# Nanobody edits on the strand edge of a lipoyl-binding domain

The target is a lipoyl-binding domain-containing protein from Planctomycetota, and the binder is a nanobody. The chemical problem is a mixed surface. Greasy target residues (Pro37, Val39, Ile87, Phe89, Met92) sit among acidic ones (Glu35, Glu59, Asp83, Asp85), so a binder must bury the first group while answering the charge of the second. All structures and binding effects here are computed: plausible guesses from a model, with nothing measured.

Target sequence: MASKERLIGRKSEFMKSRNPVTPVPIVVPDLGLGETPLVLSLWLVPQGSNVLEGDRVVELATNPATVDLLAPVAGECVRQFVDEDTIVFPGMVVAEILPEDVQK

Starting nanobody: EVQLVESGGGLVQPGGSLRLSCTASGMIFDRNPMGWYRQAPGNQRELAATISSKGNTNYADSVKGRFTISRDKNTVYLQMNSLKPEDTAVYYCHLLRITATRTFDEYWGQGTQVTVSS

Backbone model:
């Protein structure tokens, strides 16, 4: 059986980045709340949007307070794994930021 | 006020199946994630599974692939397959009633015993 694979001309599409870029996760922190429920209450940025380090990305709700999770790096919020009004737990990954040089 | 009524617990042999159900009644809003938690004797209550109003699910690692949570409006189900002795616990239905201001009220059922033994 002949290979159907022709040489894919990927050389012109080769990324010229200095290093491979690994997505940085946004992880639900352990807030020391014991058994108090924690809810992902509001996405503050849409999936696919660009963010700066420190931008508010997602709001978590507790009783009686809210906590914002911030972008750990500048980049693109490439994935949001959890919808609003979902109970979340410490250690759960809720989003990923793909770092990039957004200033340039 | 919200009430949760569980059913479906019982005694089953290892490898068997049970289906738990829980019906919420009372002043229930649109935004009400539900779930099943379990507590074995001498242990703290732990998550088994949760489901949001939109159908998004979460499972504890110990039950993934064996348990399936689902819902029909204000009734939540837990299909438990391939049951093991370590699944023996009281299973509690749980509901959060999320308000428009993103605070919530927490409700628990009375619990239903699941026993998996030879």
């Amino acid at each position: 059986m002949a290979s159907k694979e022709r040489l894919i001309g990927r050389k012109s599409e080769f990324m010229k980045s200095r290093n491979p870029v690994t997505p940085v996760p946004i992880v639900v922190p352990d807030l020391g709340l014991g058994e108090t429920p924690l809810v992902l209450s509001l996405w503050l940025v849409p999936q696919g949007s660009n963010v700066l380090e420190g931008d508010r990305v997602v709001e978590l709700a507790t009783n009686p307070a809210t906590v914002d999770l911030l972008a750990p790096v500048a980049g693109e919020c490439v994935r949001q794994f959890v919808d609003e009004d979902t109970i979340v737990f410490p250690g759960m990954v809720v989003a990923e930021i793909l770092p990039e040089d957004v200033q340039k | 006020e919200v009430q949760l009524v569980e059913s479906g617990g019982g005694l089953v042999q290892p490898g068997g199946s049970l289906r738990l159900s829980c019906t919420a009644s009372g002043m229930i809003f649109d935004r009400n994630p539900m779930g099943w938690y379990r507590q074995a004797p001498g242990n703290q209550r732990e998550l088994a599974a949760t489901i949001s109003s939109k159908g998004n699910t979460n499972y504890a690692d110990s039950v993934k692939g064996r348990f399936t949570i689902s819902r029909d409006k204000n009734t939540v189900y837990l299909q438990m397959n391939s049951l093991k002795p370590e699944d023996t616990a009281v299973y509690y239905c749980h509901l959060l009633r999320i308000t428009a201001t993103r605070t919530f009220d927490e409700y628990w059922g009375q619990g239903t015993q699941v026993t998996v033994s030879s």

Residues are numbered sequentially along each chain, not by an antibody scheme. The starting design is the first current lead. Its CDR1 and CDR2 lie along target residues 83 to 92, while CDR3 reaches Pro37, Ser41, Glu59 and Asn63.

## Trial 1: Pro33→Arg

This CDR1 edit is predicted to diminish binding, so the lead stays. Pro33 packs against target Ile87. Arg33 instead hydrogen-bonds to Thr86 and to the backbone of Glu84 and Asp85, but the pose shifts: binder Leu47 loses Phe89, and Leu96 trades Pro37 and Ile87 for Val39. Probably the new polar bonds don't repay the lost greasy contacts.

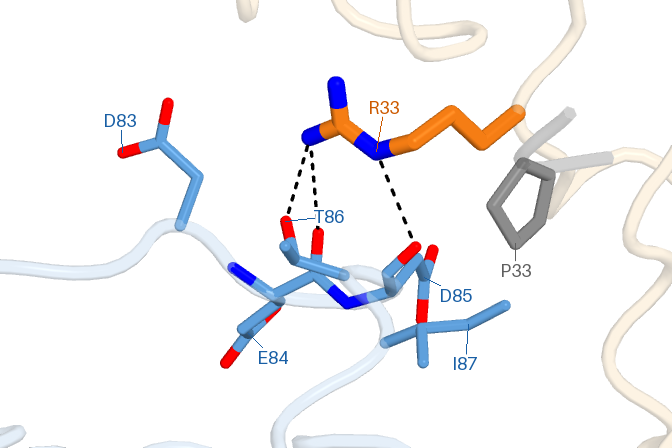
Pro33→Arg near target residues Asp83 to Ile87, with the old side chain in gray, the new one in orange and the target in blue. Here and below, any dashes link polar atoms that lie close in one sampled model; some don't hold up in repeat predictions, and the text doesn't count them.

## Trial 2: Leu96→Val and Ile98→Leu

With both CDR3 edits in place, computed binding goes down, and the lead is kept. Leu96 packs on target Pro37 and Ile87; the shorter Val96 makes only slight contact with Val39 and Ile87. Leu98 keeps Ile98's contact with Asp85 and adds Val39. The thinner contact at 96 may be the cost, but the pair isn't separated.

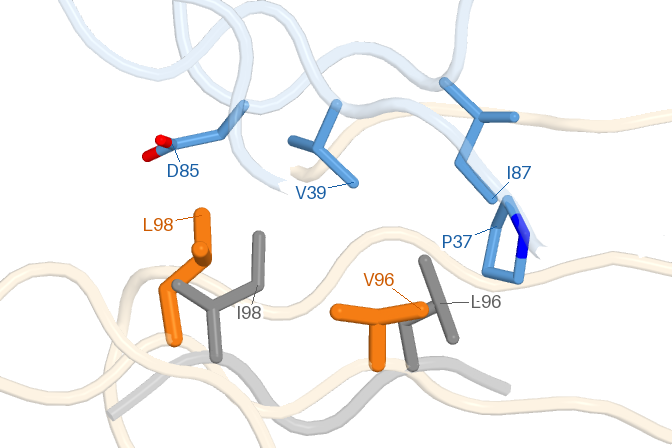
Leu96→Val and Ile98→Leu beside target Pro37, Val39, Asp85 and Ile87.

## Trial 3: Arg31→Tyr and Glu106→Ile

The double edit is expected to make a weaker binder and is set aside. Arg31, in CDR1, forms a salt bridge with target Asp85, whereas Tyr31 has no steady contact. In CDR3, Ile106 keeps Glu106's packing on Pro37 and adds Ile87. The pose also shifts, and Pro33 loses Ile87. Losing a positive charge opposite an acid is a likely factor, though the edits were made together.

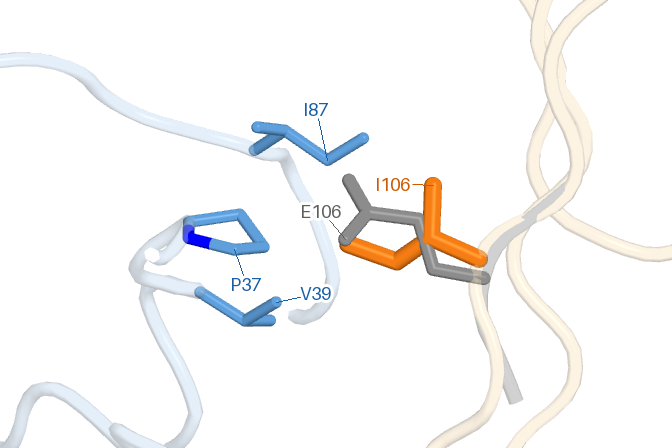
Glu106→Ile near target Pro37, Val39 and Ile87, with the old binder laid onto the new pose.

## Trial 4: Arg97→Gln and Glu106→Gln

Together these CDR3 edits are predicted to boost binding, and the design becomes the current lead. Position 97 has no steady target contact before or after, and Gln106 packs on Pro37 just as Glu106 did. Elsewhere, binder Arg45 gains a salt bridge with target Glu35, and Thr50 gains Ile87, while Phe104 loses Pro37 and its backbone hydrogen bond to Asn63. Removing a negative charge from a binder that faces an acidic surface may help; the credit can't be divided.

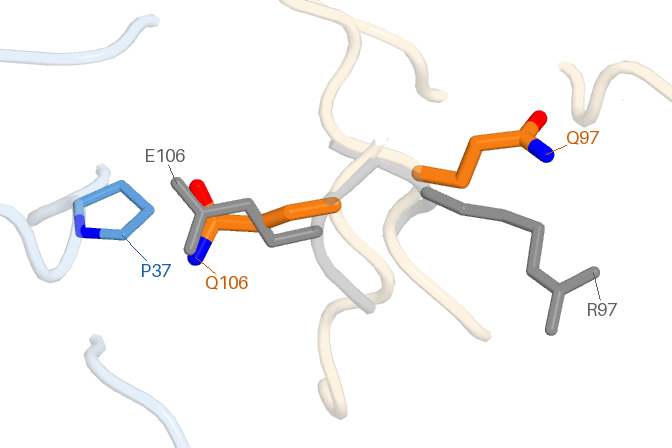
Arg97→Gln and Glu106→Gln, with target Pro37.

## Trial 5: Ser52→Leu and Thr103→Ala

Computed binding goes down sharply, and the lead doesn't change. The model no longer settles on a reliable pose, so there are no new contacts to read. In the lead, Ser52 of CDR2 packs on target Thr86, and Thr103 of CDR3 only grazes Asn63. A bulkier side chain at 52 may not fit, but this trial alone can't say which edit matters.

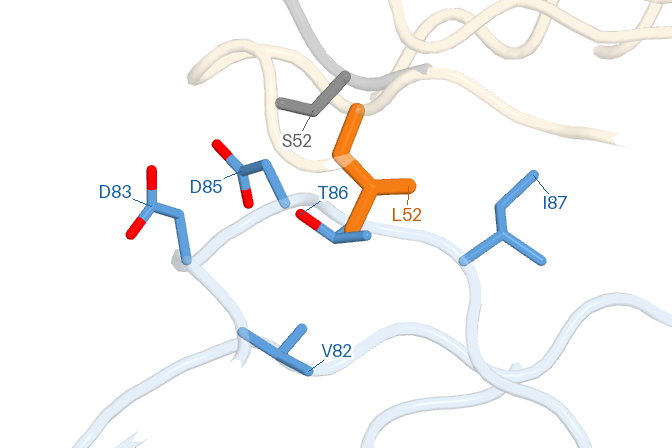
Ser52→Leu near target Val82, Asp83, Asp85, Thr86 and Ile87, with the variant laid onto the earlier design's pose.

## Trial 6: Ser52→Arg

This single edit is expected to be a far weaker binder, and it isn't carried forward. Again no dependable pose emerges. Arg52 would bring positive charge toward Asp83 and Asp85, yet that doesn't rescue it. Its size, much greater than serine's, is the plausible problem.

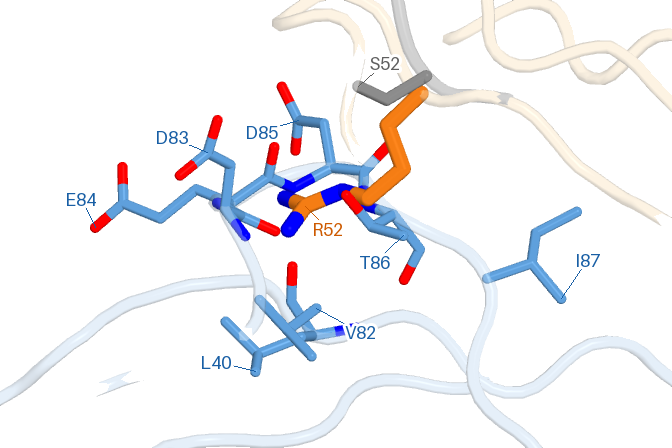
Ser52→Arg near target Leu40 and residues Val82 to Ile87, with the variant laid onto the earlier design's pose.

## Trial 7: Ser52→Ile

Isoleucine at the same position is also predicted to diminish binding greatly, leaving the lead in place. The pose is once more unreliable, and Ser52's small contact with Thr86 can't be traced to a replacement. Leucine, arginine and isoleucine differ in chemistry but all are larger than serine, which suggests a tight spot.

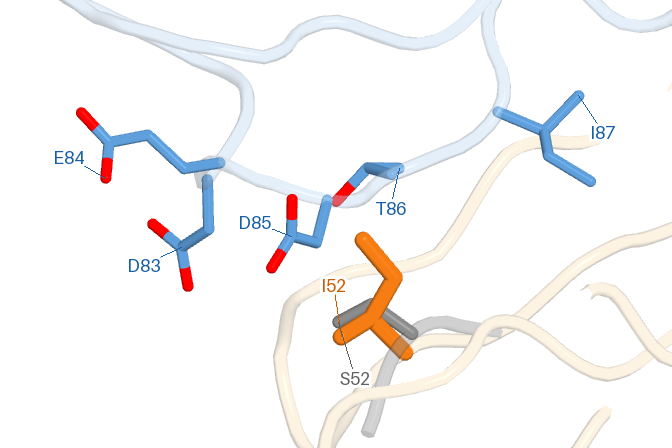
Ser52→Ile near target residues Asp83 to Ile87, with the variant laid onto the earlier design's pose.

## Trial 8: Tyr59→Lys and Ile98→Tyr

The pair is predicted to bind less well than the lead, which remains. Residue 59, at the end of CDR2, only brushes target Phe89 in either form. Ile98 packs on Val39 and Asp85; Tyr98 touches these and Ser41 only lightly. Phe104 regains its backbone hydrogen bond to Asn63, evidently without compensating. The poorer fit at 98 is a possible reason, not an isolated one.

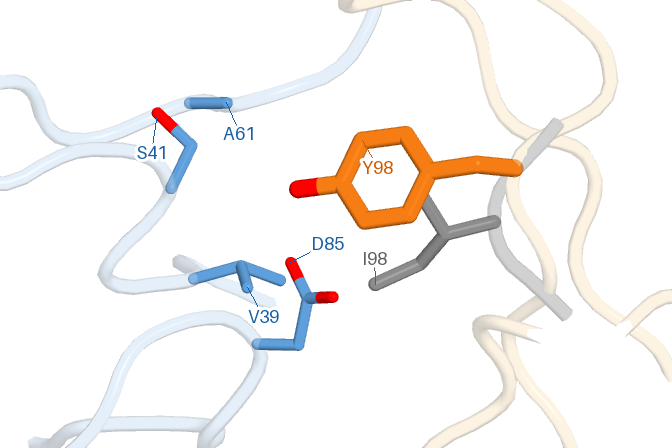
Ile98→Tyr among target Val39, Ser41, Ala61 and Asp85.

## Trial 9: Thr57→Ala and Thr101→Ser

Here computed binding goes up, and both edits enter the current lead. Neither position, 57 in CDR2 or 101 in CDR3, has steady target contact before or after. The changes appear elsewhere: Tyr37 packs on target Glu35 and hydrogen-bonds to its backbone, Ala60 packs on Phe89, and Ile98 loses Val39. Any benefit would have to be indirect, and the contacts don't show how it arises.

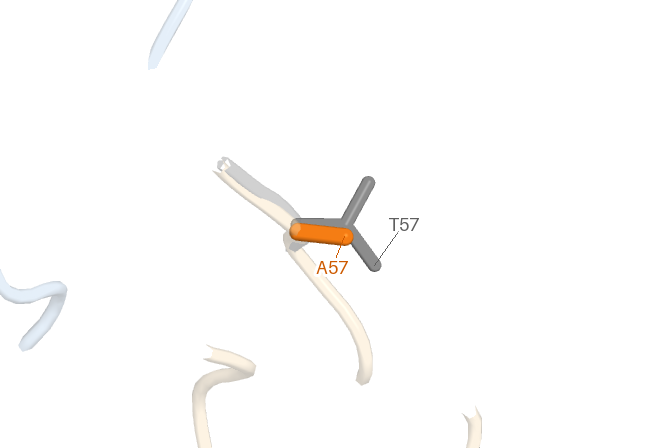
Thr57→Ala, with no target residue close enough to be drawn.

## Trial 10: Pro33→Ala and Gln106→Glu

The combination is expected to be a weaker binder, so the lead stands. Ala33 still packs on target Ile87, and Glu106 still packs on Pro37. Away from the edits, Tyr37 loses Glu35 and Ser52 loses Thr86, while Asn56 gains a hydrogen bond to Asp83. Restoring a negative charge near an acidic surface may hurt, but the smaller side chain at 33 could contribute too.

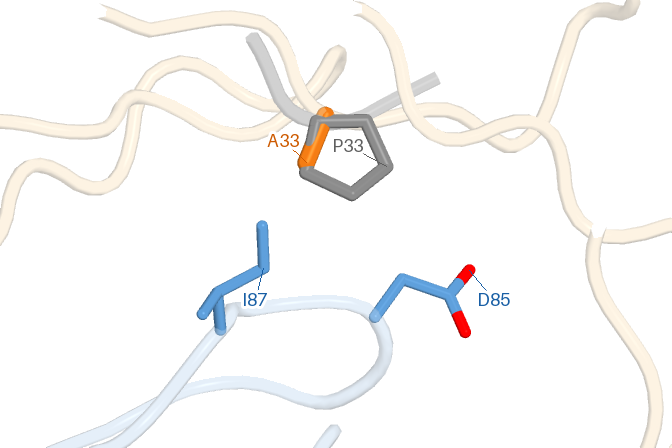
Pro33→Ala beside target Asp85 and Ile87.

## Trial 11: Arg102→Trp

This CDR3 edit is predicted to diminish binding, and it is dropped. Arg102 forms a salt bridge with target Glu59; Trp102 packs on Ala61 instead. Ile98 regains Val39, but Tyr37 loses its contacts with Glu35. Tryptophan offers surface but no positive charge, which probably leaves Glu59 unanswered.

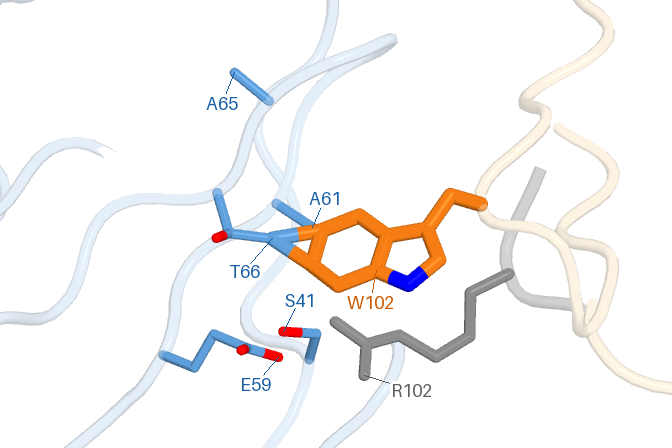
Arg102→Trp near target Ser41, Glu59, Ala61, Ala65 and Thr66.

## Trial 12: Asn56→Gln

The single CDR2 edit is predicted to boost binding, and Gln56 joins the current lead. Asn56 hydrogen-bonds to Thr86 and to the backbone of Asp83, and packs on both residues. Gln56 keeps the bond to Asp83's backbone, adds one to Phe81's, and packs on Val82. The longer side chain, with the same amide group, likely reaches further along the target.

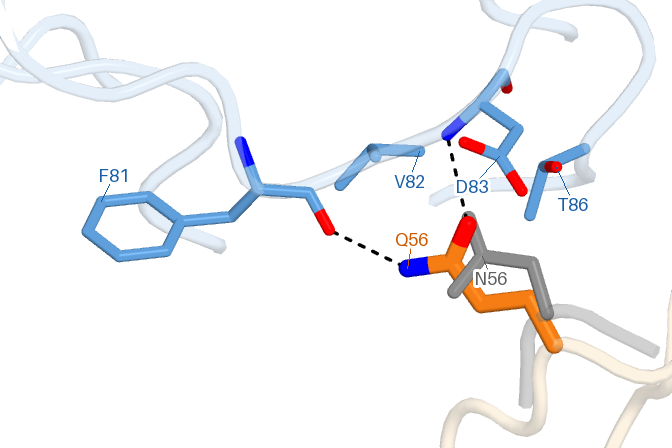
Asn56→Gln near target Phe81, Val82, Asp83 and Thr86.

## Trial 13: Thr50→Ile and Arg102→Phe

Computed binding falls a long way with these two edits, and the lead is unchanged. In CDR2, Ile50 keeps Thr50's packing on target Ile87 and adds Phe89. In CDR3, Phe102 packs on Thr66, giving up the salt bridge with Glu59. Tyr37 and Arg45 also lose their packing on Glu35. The lost charge pair is a reasonable suspect, though Ile50 isn't cleared.

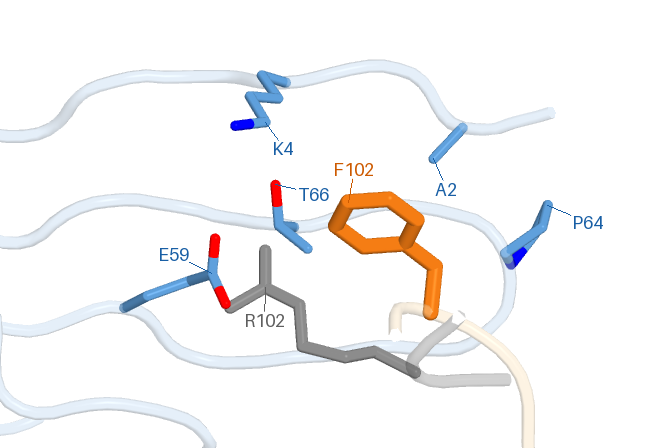
Arg102→Phe near target Ala2, Lys4, Glu59, Pro64 and Thr66, with the old binder laid onto the new pose.

## Trial 14: Leu96→Ile and Arg102→Gln

This CDR3 pair is expected to be a much weaker binder and goes no further. Ile96 holds on to target Pro37 and Ile87 and adds Val39. Gln102, neutral, has only faint contacts around Glu59 where Arg102 made a salt bridge. The loss of charge at 102 fits the drop, but the share due to position 96 is unknown.

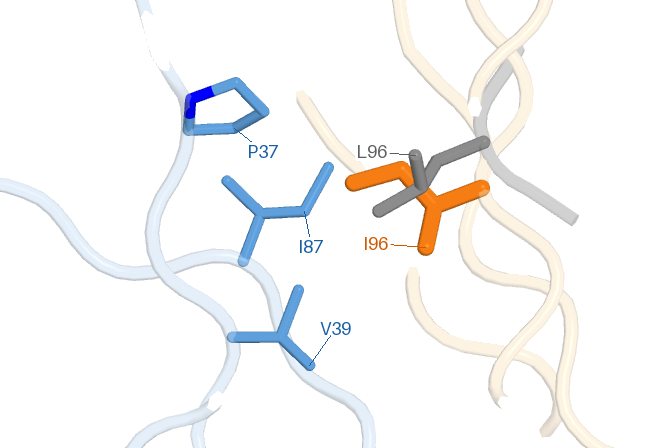
Leu96→Ile beside target Pro37, Val39 and Ile87.

## Trial 15: Gln56→Asn and Asn58→Gln

Swapping the amides in CDR2 is predicted to weaken binding, and the lead holds. Asn56 hydrogen-bonds to Asp83 but loses the backbone bonds that Gln56 makes to Phe81 and Asp83. Asn58 hydrogen-bonds to the backbone of Ile87 and packs on Phe89 and Met92; Gln58 keeps only Met92. Trial 12 already favors glutamine at 56, so how much the change at 58 adds is unclear.

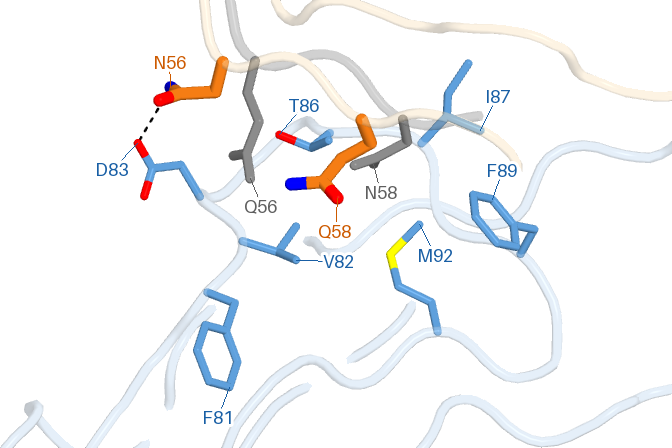
Gln56→Asn and Asn58→Gln near target Phe81, Val82, Asp83, Thr86, Ile87, Phe89 and Met92.

## Trial 16: Thr50→Gly

The edit is predicted to diminish binding greatly, so Thr50 stays. Thr50 packs on target Ile87, while Gly50, with no side chain, has no steady contact. Asn58 also loses Phe89, and Tyr37 loses Glu35. Lost packing at the center of the greasy patch is the likely cause.

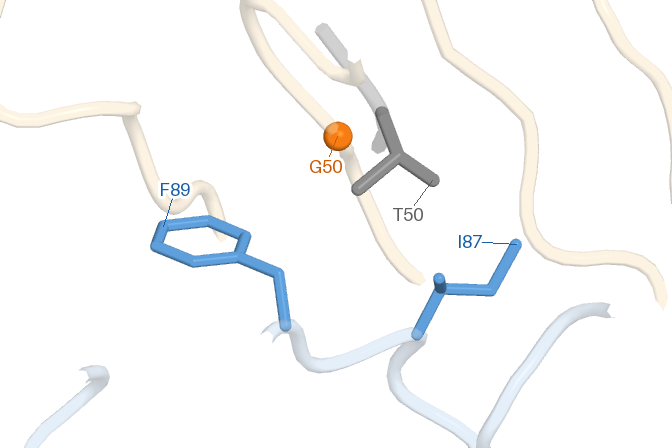
Thr50→Gly beside target Ile87 and Phe89.

## Trial 17: Pro33→Asn and Gln56→His

With both edits, computed binding goes down, and the lead is retained. Asn33 packs on target Thr86 and Ile87 and hydrogen-bonds to the backbone of Asp85 and Ile87. His56 packs on Val82 and Thr86 but loses Gln56's backbone hydrogen bonds to Phe81 and Asp83. That loss may outweigh the gains at 33, though the two effects aren't separated.

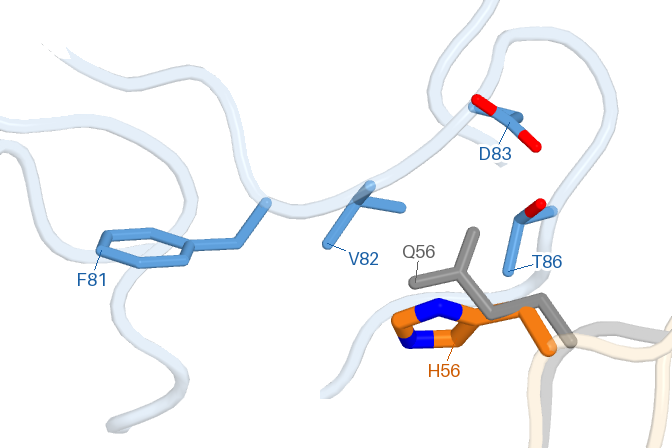
Gln56→His near target Phe81, Val82, Asp83 and Thr86.

## The final lead

The best design is the one from trial 12. It carries Arg97→Gln, Glu106→Gln, Thr57→Ala, Thr101→Ser and Asn56→Gln, and is predicted to bind far more strongly than the start.

Final nanobody: EVQLVESGGGLVQPGGSLRLSCTASGMIFDRNPMGWYRQAPGNQRELAATISSKGQANYADSVKGRFTISRDKNTVYLQMNSLKPEDTAVYYCHLLQITASRTFDQYWGQGTQVTVSS

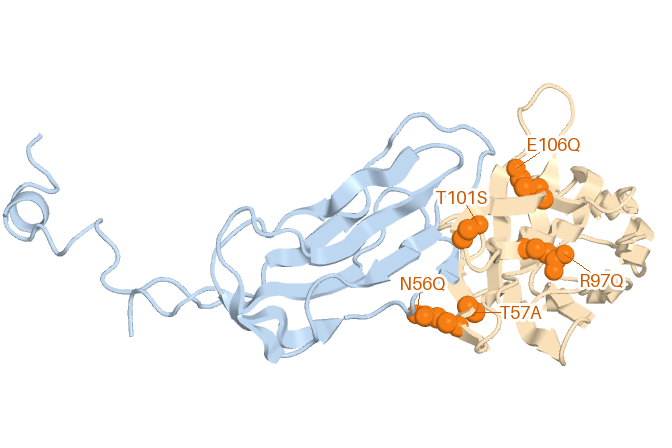
The whole final complex, with the target in pale blue, the binder in pale orange and the side chains that differ from the start as orange spheres.

## What this target wants from a binder

Around target Ile87 and Phe89, the predictions favor compact side chains that fit closely. Thr50 is the clearest case, since glycine there costs a great deal. Ser52 should stay small: all three larger replacements fare very badly, two of them as single edits. Proline is favored at 33 over arginine, and probably over alanine and asparagine, which were tried only in pairs.

In CDR3, Leu96 and Ile98 supply greasy contact near Pro37, Val39 and Ile87. Every replacement tried there does worse, but always alongside another edit, so the preference is tentative.

Against the acids, the predictions favor positive charge. Arg102 faces Glu59, and tryptophan alone in its place weakens predicted binding; phenylalanine and glutamine do so in pairs. Arg31 opposite Asp85 and Arg45 opposite Glu35 follow the same logic on thinner evidence. At 106, neutral glutamine looks better than glutamate or isoleucine, again only from paired edits.

Along Phe81 to Asp83, a long amide suits the exposed backbone: Gln56 beats asparagine as a single edit. Asn58 is best left alone, though its own effect was never isolated. The things to avoid are bulk at 52, an empty position 50, loss of the positive charge at 102 and, more tentatively, added negative charge facing this acidic surface.